# Designing a minibinder against dephospho-CoA kinase

The target is dephospho-CoA kinase from Nostoc sp.

Target sequence: MTQRIIGLTGGIATGKTTVANYLASAHNLPIFDADIYARDAVSLGSPILDAIARRYGKEILLPDGSLNRPKLGEMIFQNQDQRHWVESLIHPYVRDRFLKAIAESTSPILVLVIPLLIEVQMTNLVTEIWVVICSESQQLQRLMERNHLTLEQAQARINSQLSLKEKAAIADVVLDNSSSLDALLKQVDIALNFEL

Starting binder sequence: MTRAEGERLFDRVIEHHSGRLRHRLEMGRKGKRPLTPAEQAFAERRLEILEAAAGASREERWALLQRFFAERPIGASALEVMRRAYEAR

Co-folded model of the target and the binder:
Amino acid sequence: MTQRIIGLTGGIATGKTTVANYLASAHNLPIFDADIYARDAVSLGSPILDAIARRYGKEILLPDGSLNRPKLGEMIFQNQDQRHWVESLIHPYVRDRFLKAIAESTSPILVLVIPLLIEVQMTNLVTEIWVVICSESQQLQRLMERNHLTLEQAQARINSQLSLKEKAAIADVVLDNSSSLDALLKQVDIALNFEL
Amino acid sequence: MTRAEGERLFDRVIEHHSGRLRHRLEMGRKGKRPLTPAEQAFAERRLEILEAAAGASREERWALLQRFFAERPIGASALEVMRRAYEAR
């Protein structure tokens, strides 16, 4: 009767989406995504959006009343107290959505995709921590190409998270995406068959 | 990595896994997500290893963490990271 609740995380640009898509398509596992829940938290009509609009004014809203996410990011980017305040509204909502998904699911295996799983201290939601890694040069190259960033800009974004070494050290499963896709997916299949 | 950085990584890893095991045991004790007796005994033994590691000498701590990670043979790179931390100068 022990349900497996996989917390899938990793570093920026390491390939978490590739793993999540494979788990959904090849293994028919239910996938629950922190980024979707975070967007829902600030959707039109939510109490959280109302609170953000009260603090930052109507300039934070688009014409249709929804949140201007790039503008909010700009306003809070260099202000730690404002980032903490916004996070204090969103993180509990995301945690509650995960708890509801876990409680309602009958699947023996669930996948929670949480990019900042360790940083935001949600590891107690999951039974297994799966970390996707790749080489540092691959991570930098992918981020620079994807977002048209300089090396310095890409490095700063990577440094805003815990290092891949630190994440790997606390992981239950490390999925190495430094070589071929086939090698990565073989690791996923092995990890799913592993009895804990 | 420096010796000081390695020591901090050891402390962080021990605290992280200990915290997760304590939480899991408490949830089971409260009747939330119950543990079978075998699962409880396994979790308690793993927590004992980490609690011993937290108070141990550097060499003893490393040996205990090798045992801890070896019980779950997944993630060879995690053990390698801790080996480098142990060997840091």

All structures and outcomes here are computed predictions, not experimental measurements.

## 1. R8E and H23F

Together, R8E and H23F are predicted to be neutral, so the starting design remains the parent. Both lie in the binder's first helix. Position 8 has no lasting contact with the target as either arginine or glutamate. At position 23, phenylalanine rests against target N124 just as histidine does, one flat ring replacing another.

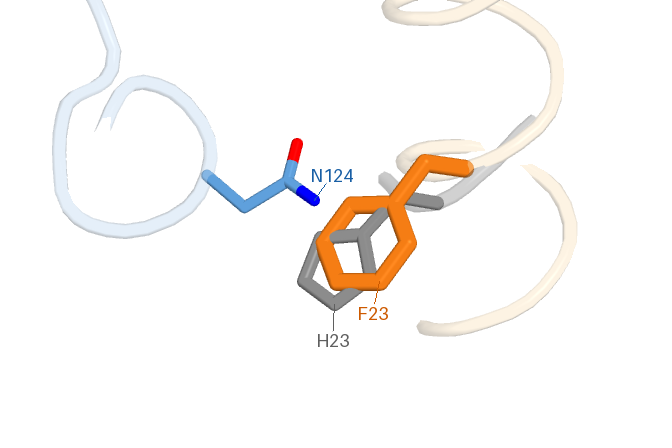
H23F beside target N124, with the old side chain in gray, the new one in orange and target residues in blue. The close-ups each come from a single predicted structure, whose polar contacts are dashed; a bond that most other predictions lack is treated as absent in the text.

## 2. H23F, E71S, S77A and A78G

With H23F, E71S, S77A and A78G, computed binding goes up, and this variant becomes the parent. F23 again meets target N124, while S71 in helix 3 just reaches target F194. In helix 4, A77 keeps the serine's contact with target V174, and G78, like the alanine, grazes target A168 and A169.

Elsewhere, binder H17 gains a hydrogen bond to the backbone of target A169, and binder F42 and F69 meet target L196 and A169 respectively. Smaller side chains may let helix 4 sit closer, but no single mutation can take the credit.

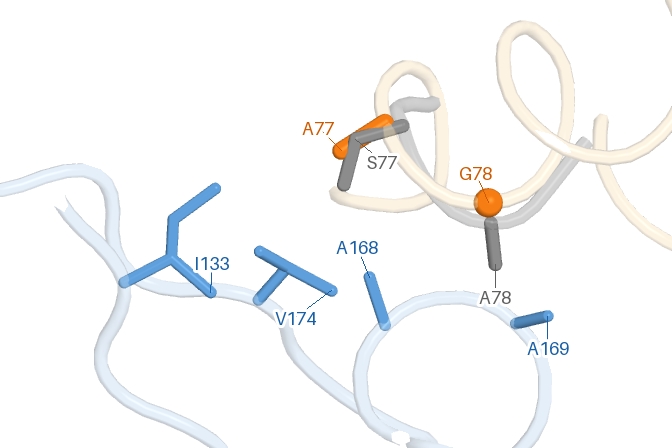
S77A and A78G with target I133, A168, A169 and V174.

## 3. L35I

L35I leaves the modelled interaction essentially unchanged and is not kept. This loop leucine only brushes target T2, and isoleucine makes no steady contact, so there seems to be little at stake here.

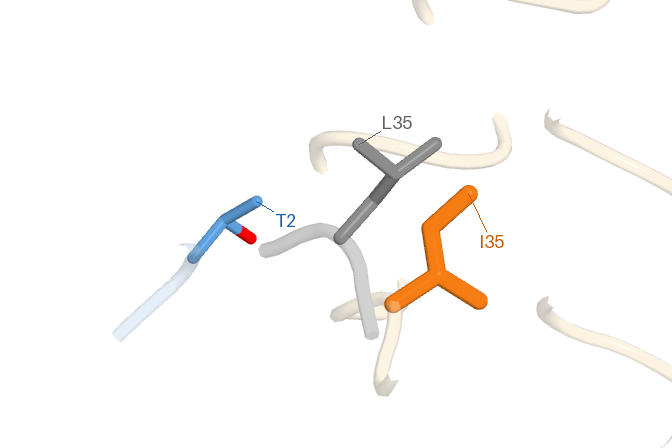
L35I near target T2.

## 4. H17R and A38R

The pair H17R and A38R brings a predicted gain and is carried forward. In helix 1, R17 still lies against target I170, but its backbone hydrogen bond moves from target A169 to A171, and its positive charge pairs with target D172. In helix 2, R38 reaches the backbone of the target's terminal L196, where alanine had no contact. Binder R72 also gains a salt bridge with target E128. Either long arginine could account for the gain.

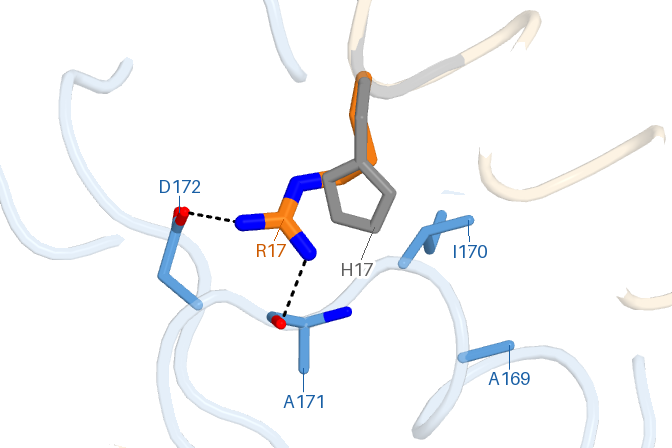
H17R with target A169, I170, A171 and D172.

## 5. R17K and G78S

Computed binding goes down with R17K and G78S, and the parent stays. Lysine keeps the salt bridge to target D172 and bonds to the backbone of target I170 and A171, while S78 adds a hydrogen bond to the backbone of target A168. The mutated sites therefore do not explain the loss. The cost may lie elsewhere, since binder R72 loses target E128 and binder R33 loses target I5.

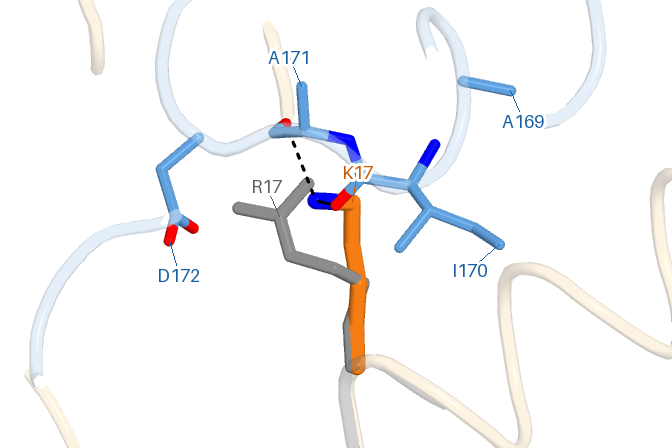
R17K with target A169, I170, A171 and D172.

## 6. H16L, R17F, F23R and P34F

Combining H16L, R17F, F23R and P34F produces a large predicted loss, and the variant is dropped. The model cannot place this binder with confidence, so only the old contacts are informative. Binder H16 lies against target T123 and I170, F23 against target N124, and the backbone of loop residue P34 bonds to target T2. Phenylalanine cannot reproduce the hydrogen bond or salt bridge of binder R17, but any of the four mutations could be responsible.

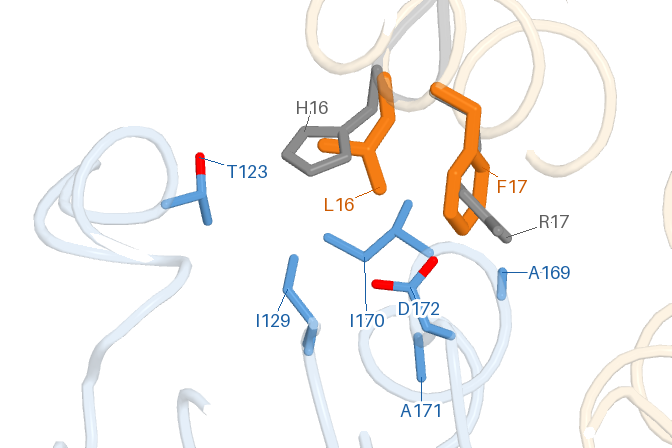
R17F and H16L laid onto the parent's pose, with target T123, I129 and A169 to D172.

## 7. R12N and R33Q

R12N with R33Q is predicted to be strongly deleterious, so neither is kept. The variant's position on the target is uncertain. In the parent, R12 in helix 1 lightly touches target E166, while loop residue R33 contacts target I5 and bonds to the backbone of target N124 and L125. Both replacements are shorter and uncharged, and may be unable to reach these partners.

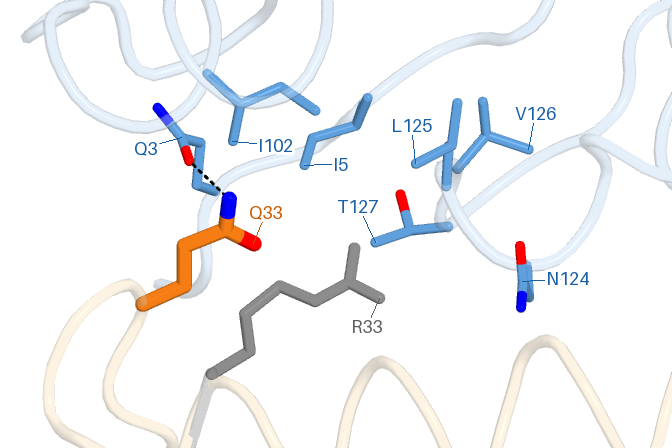
R33Q with target residues including I5, N124, L125 and T127.

## 8. F23L

The modelled interaction gets much weaker with F23L alone, and the parent is retained. No reliable arrangement of the complex emerges. Both histidine and phenylalanine at this position rest against target N124, which suggests that a flat ring suits the site and that hydrophobicity is not enough.

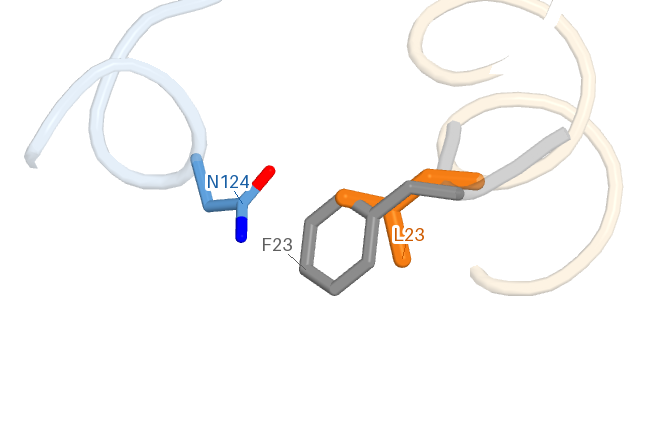
F23L beside target N124.

## 9. R12L

R12L sends computed binding sharply down and is discarded. Leucine actually makes closer contact than the arginine, lying against target E166 and I170. However, it cannot complement the glutamate's negative charge, and binder P34, E39 and R72 lose contacts with target T2, L196 and E128 respectively. Better local packing may come at the price of a poorer overall fit.

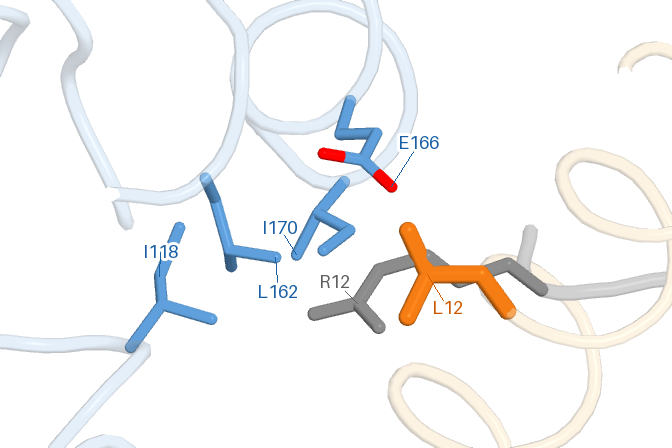
R12L with target I118, L162, E166 and I170.

## 10. F69Y

F69Y is predicted to be beneficial and joins the parent. In helix 3, phenylalanine only skims target A169, whereas tyrosine hydrogen-bonds to that residue's backbone. Binder V13 also gains contact with target I170. The added hydroxyl is the likely cause, since it supplies a polar partner while preserving the ring.

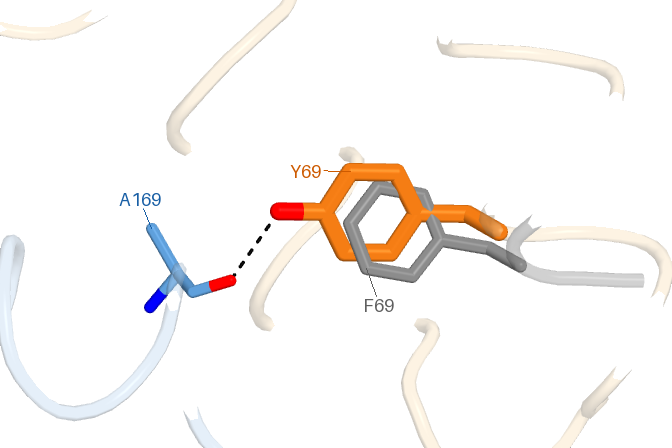
F69Y beside target A169.

## 11. R12N

On its own, R12N gives a predicted loss, so the arginine stays. In this parent, R12 lies against target E166 and forms a salt bridge with it, while asparagine makes no lasting contact. Together with the leucine result, this points to a need for a long, positively charged side chain.

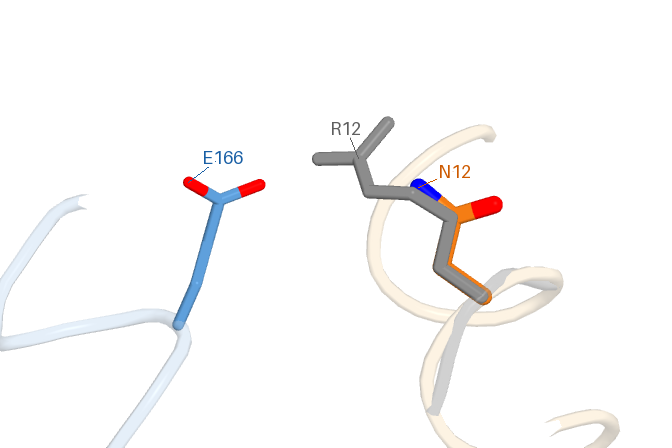
R12N near target E166.

## 12. P73M

Computed binding falls steeply with P73M, which is not adopted. The proline, in the loop between helices 3 and 4, sits against target F194, and methionine loses that contact. Helix 1 is affected too, with binder R17 no longer lying against target I170, nor binder R20 against target I129. Proline probably both stacks with the aromatic ring and holds the loop in shape.

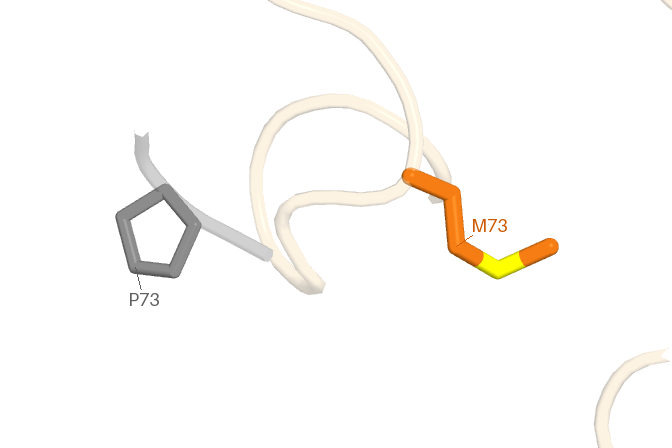
P73M with the old binder laid onto the new pose, where no target residue is close enough to be drawn.

## 13. R24T

R24T makes no appreciable difference to computed binding, and the parent stands. This helix 1 arginine has only a glancing contact with target T127, and threonine has no steady one. The position appears to contribute little in this parent.

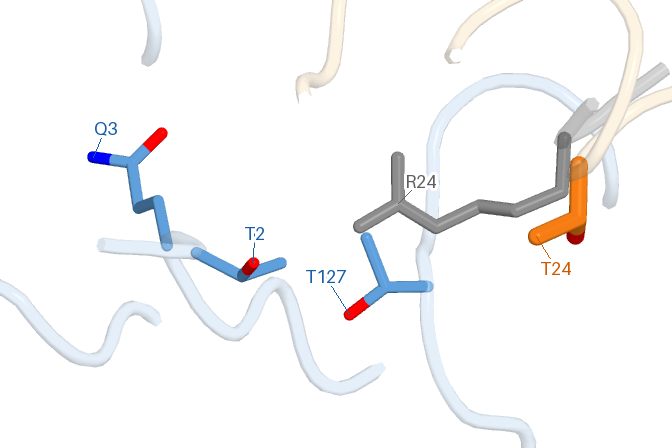
R24T with target T2, Q3 and T127.

## 14. I74S

The modelled interaction gets stronger with I74S, making this the new parent. The loop isoleucine touches target V173 and F194. Serine gives up F194, keeps V173 and gains a hydrogen bond from its own backbone to that of target V174, which lies in a strand. The smaller side chain plausibly lets the two main chains approach, and that pairing seems to outweigh the lost hydrophobic contact.

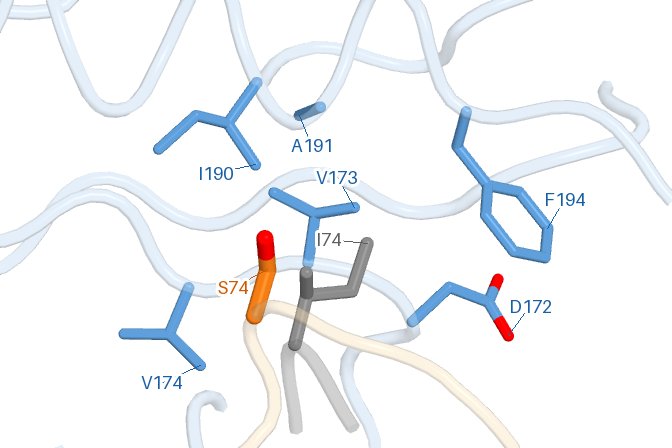
I74S with target D172, V173, V174, I190, A191 and F194.

## 15. F23L and S74N

A large predicted loss follows from F23L with S74N, and both are set aside. L23 has no stable contact with target N124. N74 moves to target I190, giving up V173 and the backbone bond to V174. Since F23L alone was very costly in an earlier parent, the share due to S74N is unknown.

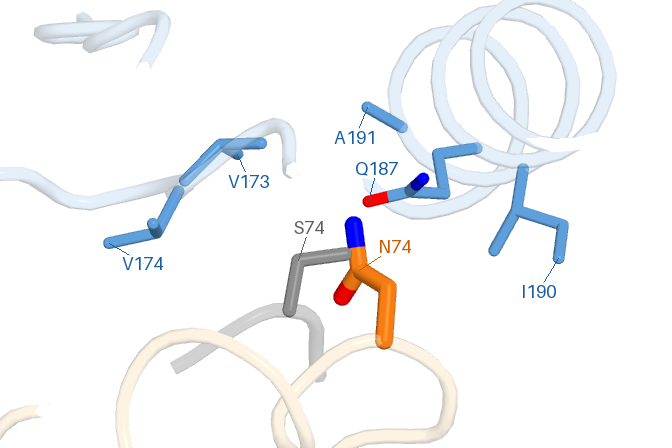
S74N with target V173, V174, Q187, I190 and A191.

## 16. R17H and E39Q

With R17H and E39Q, computed binding rises, and both pass into the parent. The restored H17 keeps the contact with target I170 and the bond to the backbone of target A169, but loses the links to A171 and D172. That salt bridge thus appears dispensable.

In helix 2, E39 bonds to target T2, whereas Q39 bonds to the backbone of target E195. Both touch target L196. Removing a negative charge may help near this acidic end of the target, although the two mutations are not separated. Binder H16 and R24 also gain bonds to the backbone of target I170 and L196 respectively.

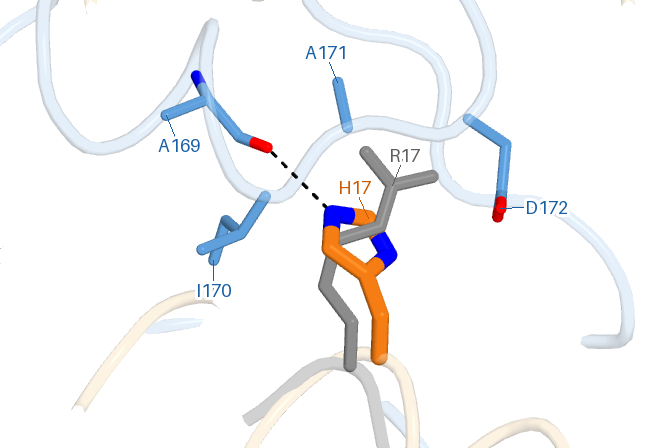
R17H with target A169, I170, A171 and D172.

## 17. S18A and Q39E

S18A with Q39E is predicted to be deleterious, leaving the parent in place. Position 18 in helix 1 has no steady target contact in either form. E39 returns to target T2 and gives up E195 and L196, while binder R38 and F42 lose target L196 and F194 respectively. This supports glutamine at position 39, though an indirect effect of S18A cannot be excluded.

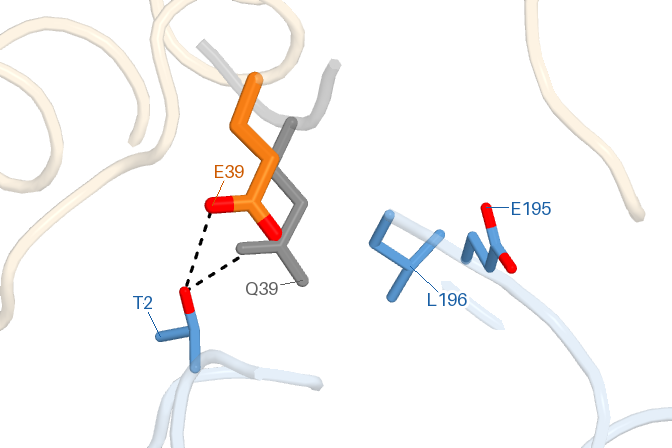
Q39E with target T2, E195 and L196.

## The final design

Variant 16 is the best overall, with a confidently modelled interface and much stronger predicted binding than the start. It carries H23F, A38R, E39Q, F69Y, E71S, I74S, S77A and A78G.

Final binder sequence: MTRAEGERLFDRVIEHHSGRLRFRLEMGRKGKRPLTPRQQAFAERRLEILEAAAGASREERWALLQRFYASRPSGAAGLEVMRRAYEAR

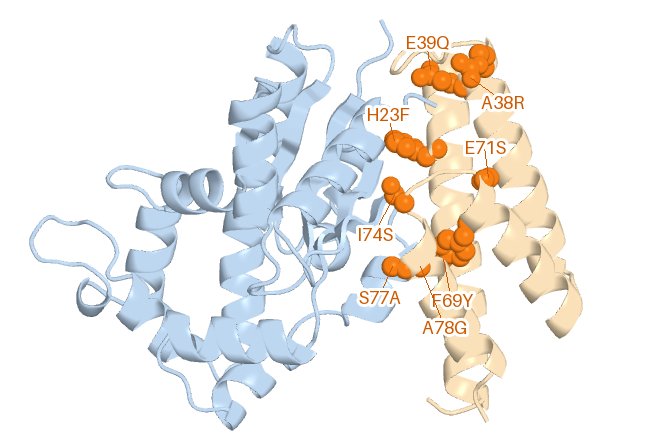
The final complex, with the target in pale blue, the binder in pale orange and side chains that differ from the start as orange spheres.

## What this target wants from a binder

The predictions favor a binder that hydrogen-bonds to the target's exposed backbone. Binder H16, H17 and Y69 do this at target A169 and I170, and binder R20 and R33 along target T123 to V126. The clearest single gains come from tyrosine at 69 and from a small serine at 74, whose backbone pairs with target V174.

Around these bonds, the predictions favor arginine at 12 facing target E166, a flat ring at 23 against target N124, and proline at 73 against target F194. Binder R38, Q39 and F42 cover the target's last three residues, and small residues at 77 and 78 accompany a gain, though the evidence for these choices is less direct.

The substitutions to avoid are leucine or asparagine at 12, leucine at 23, methionine at 73 and probably glutamate at 39. The mutations tried at binder positions 8, 24 and 35 show little effect. An added contact is no guarantee of a predicted gain, so each mutation is best judged by what happens across the whole interface.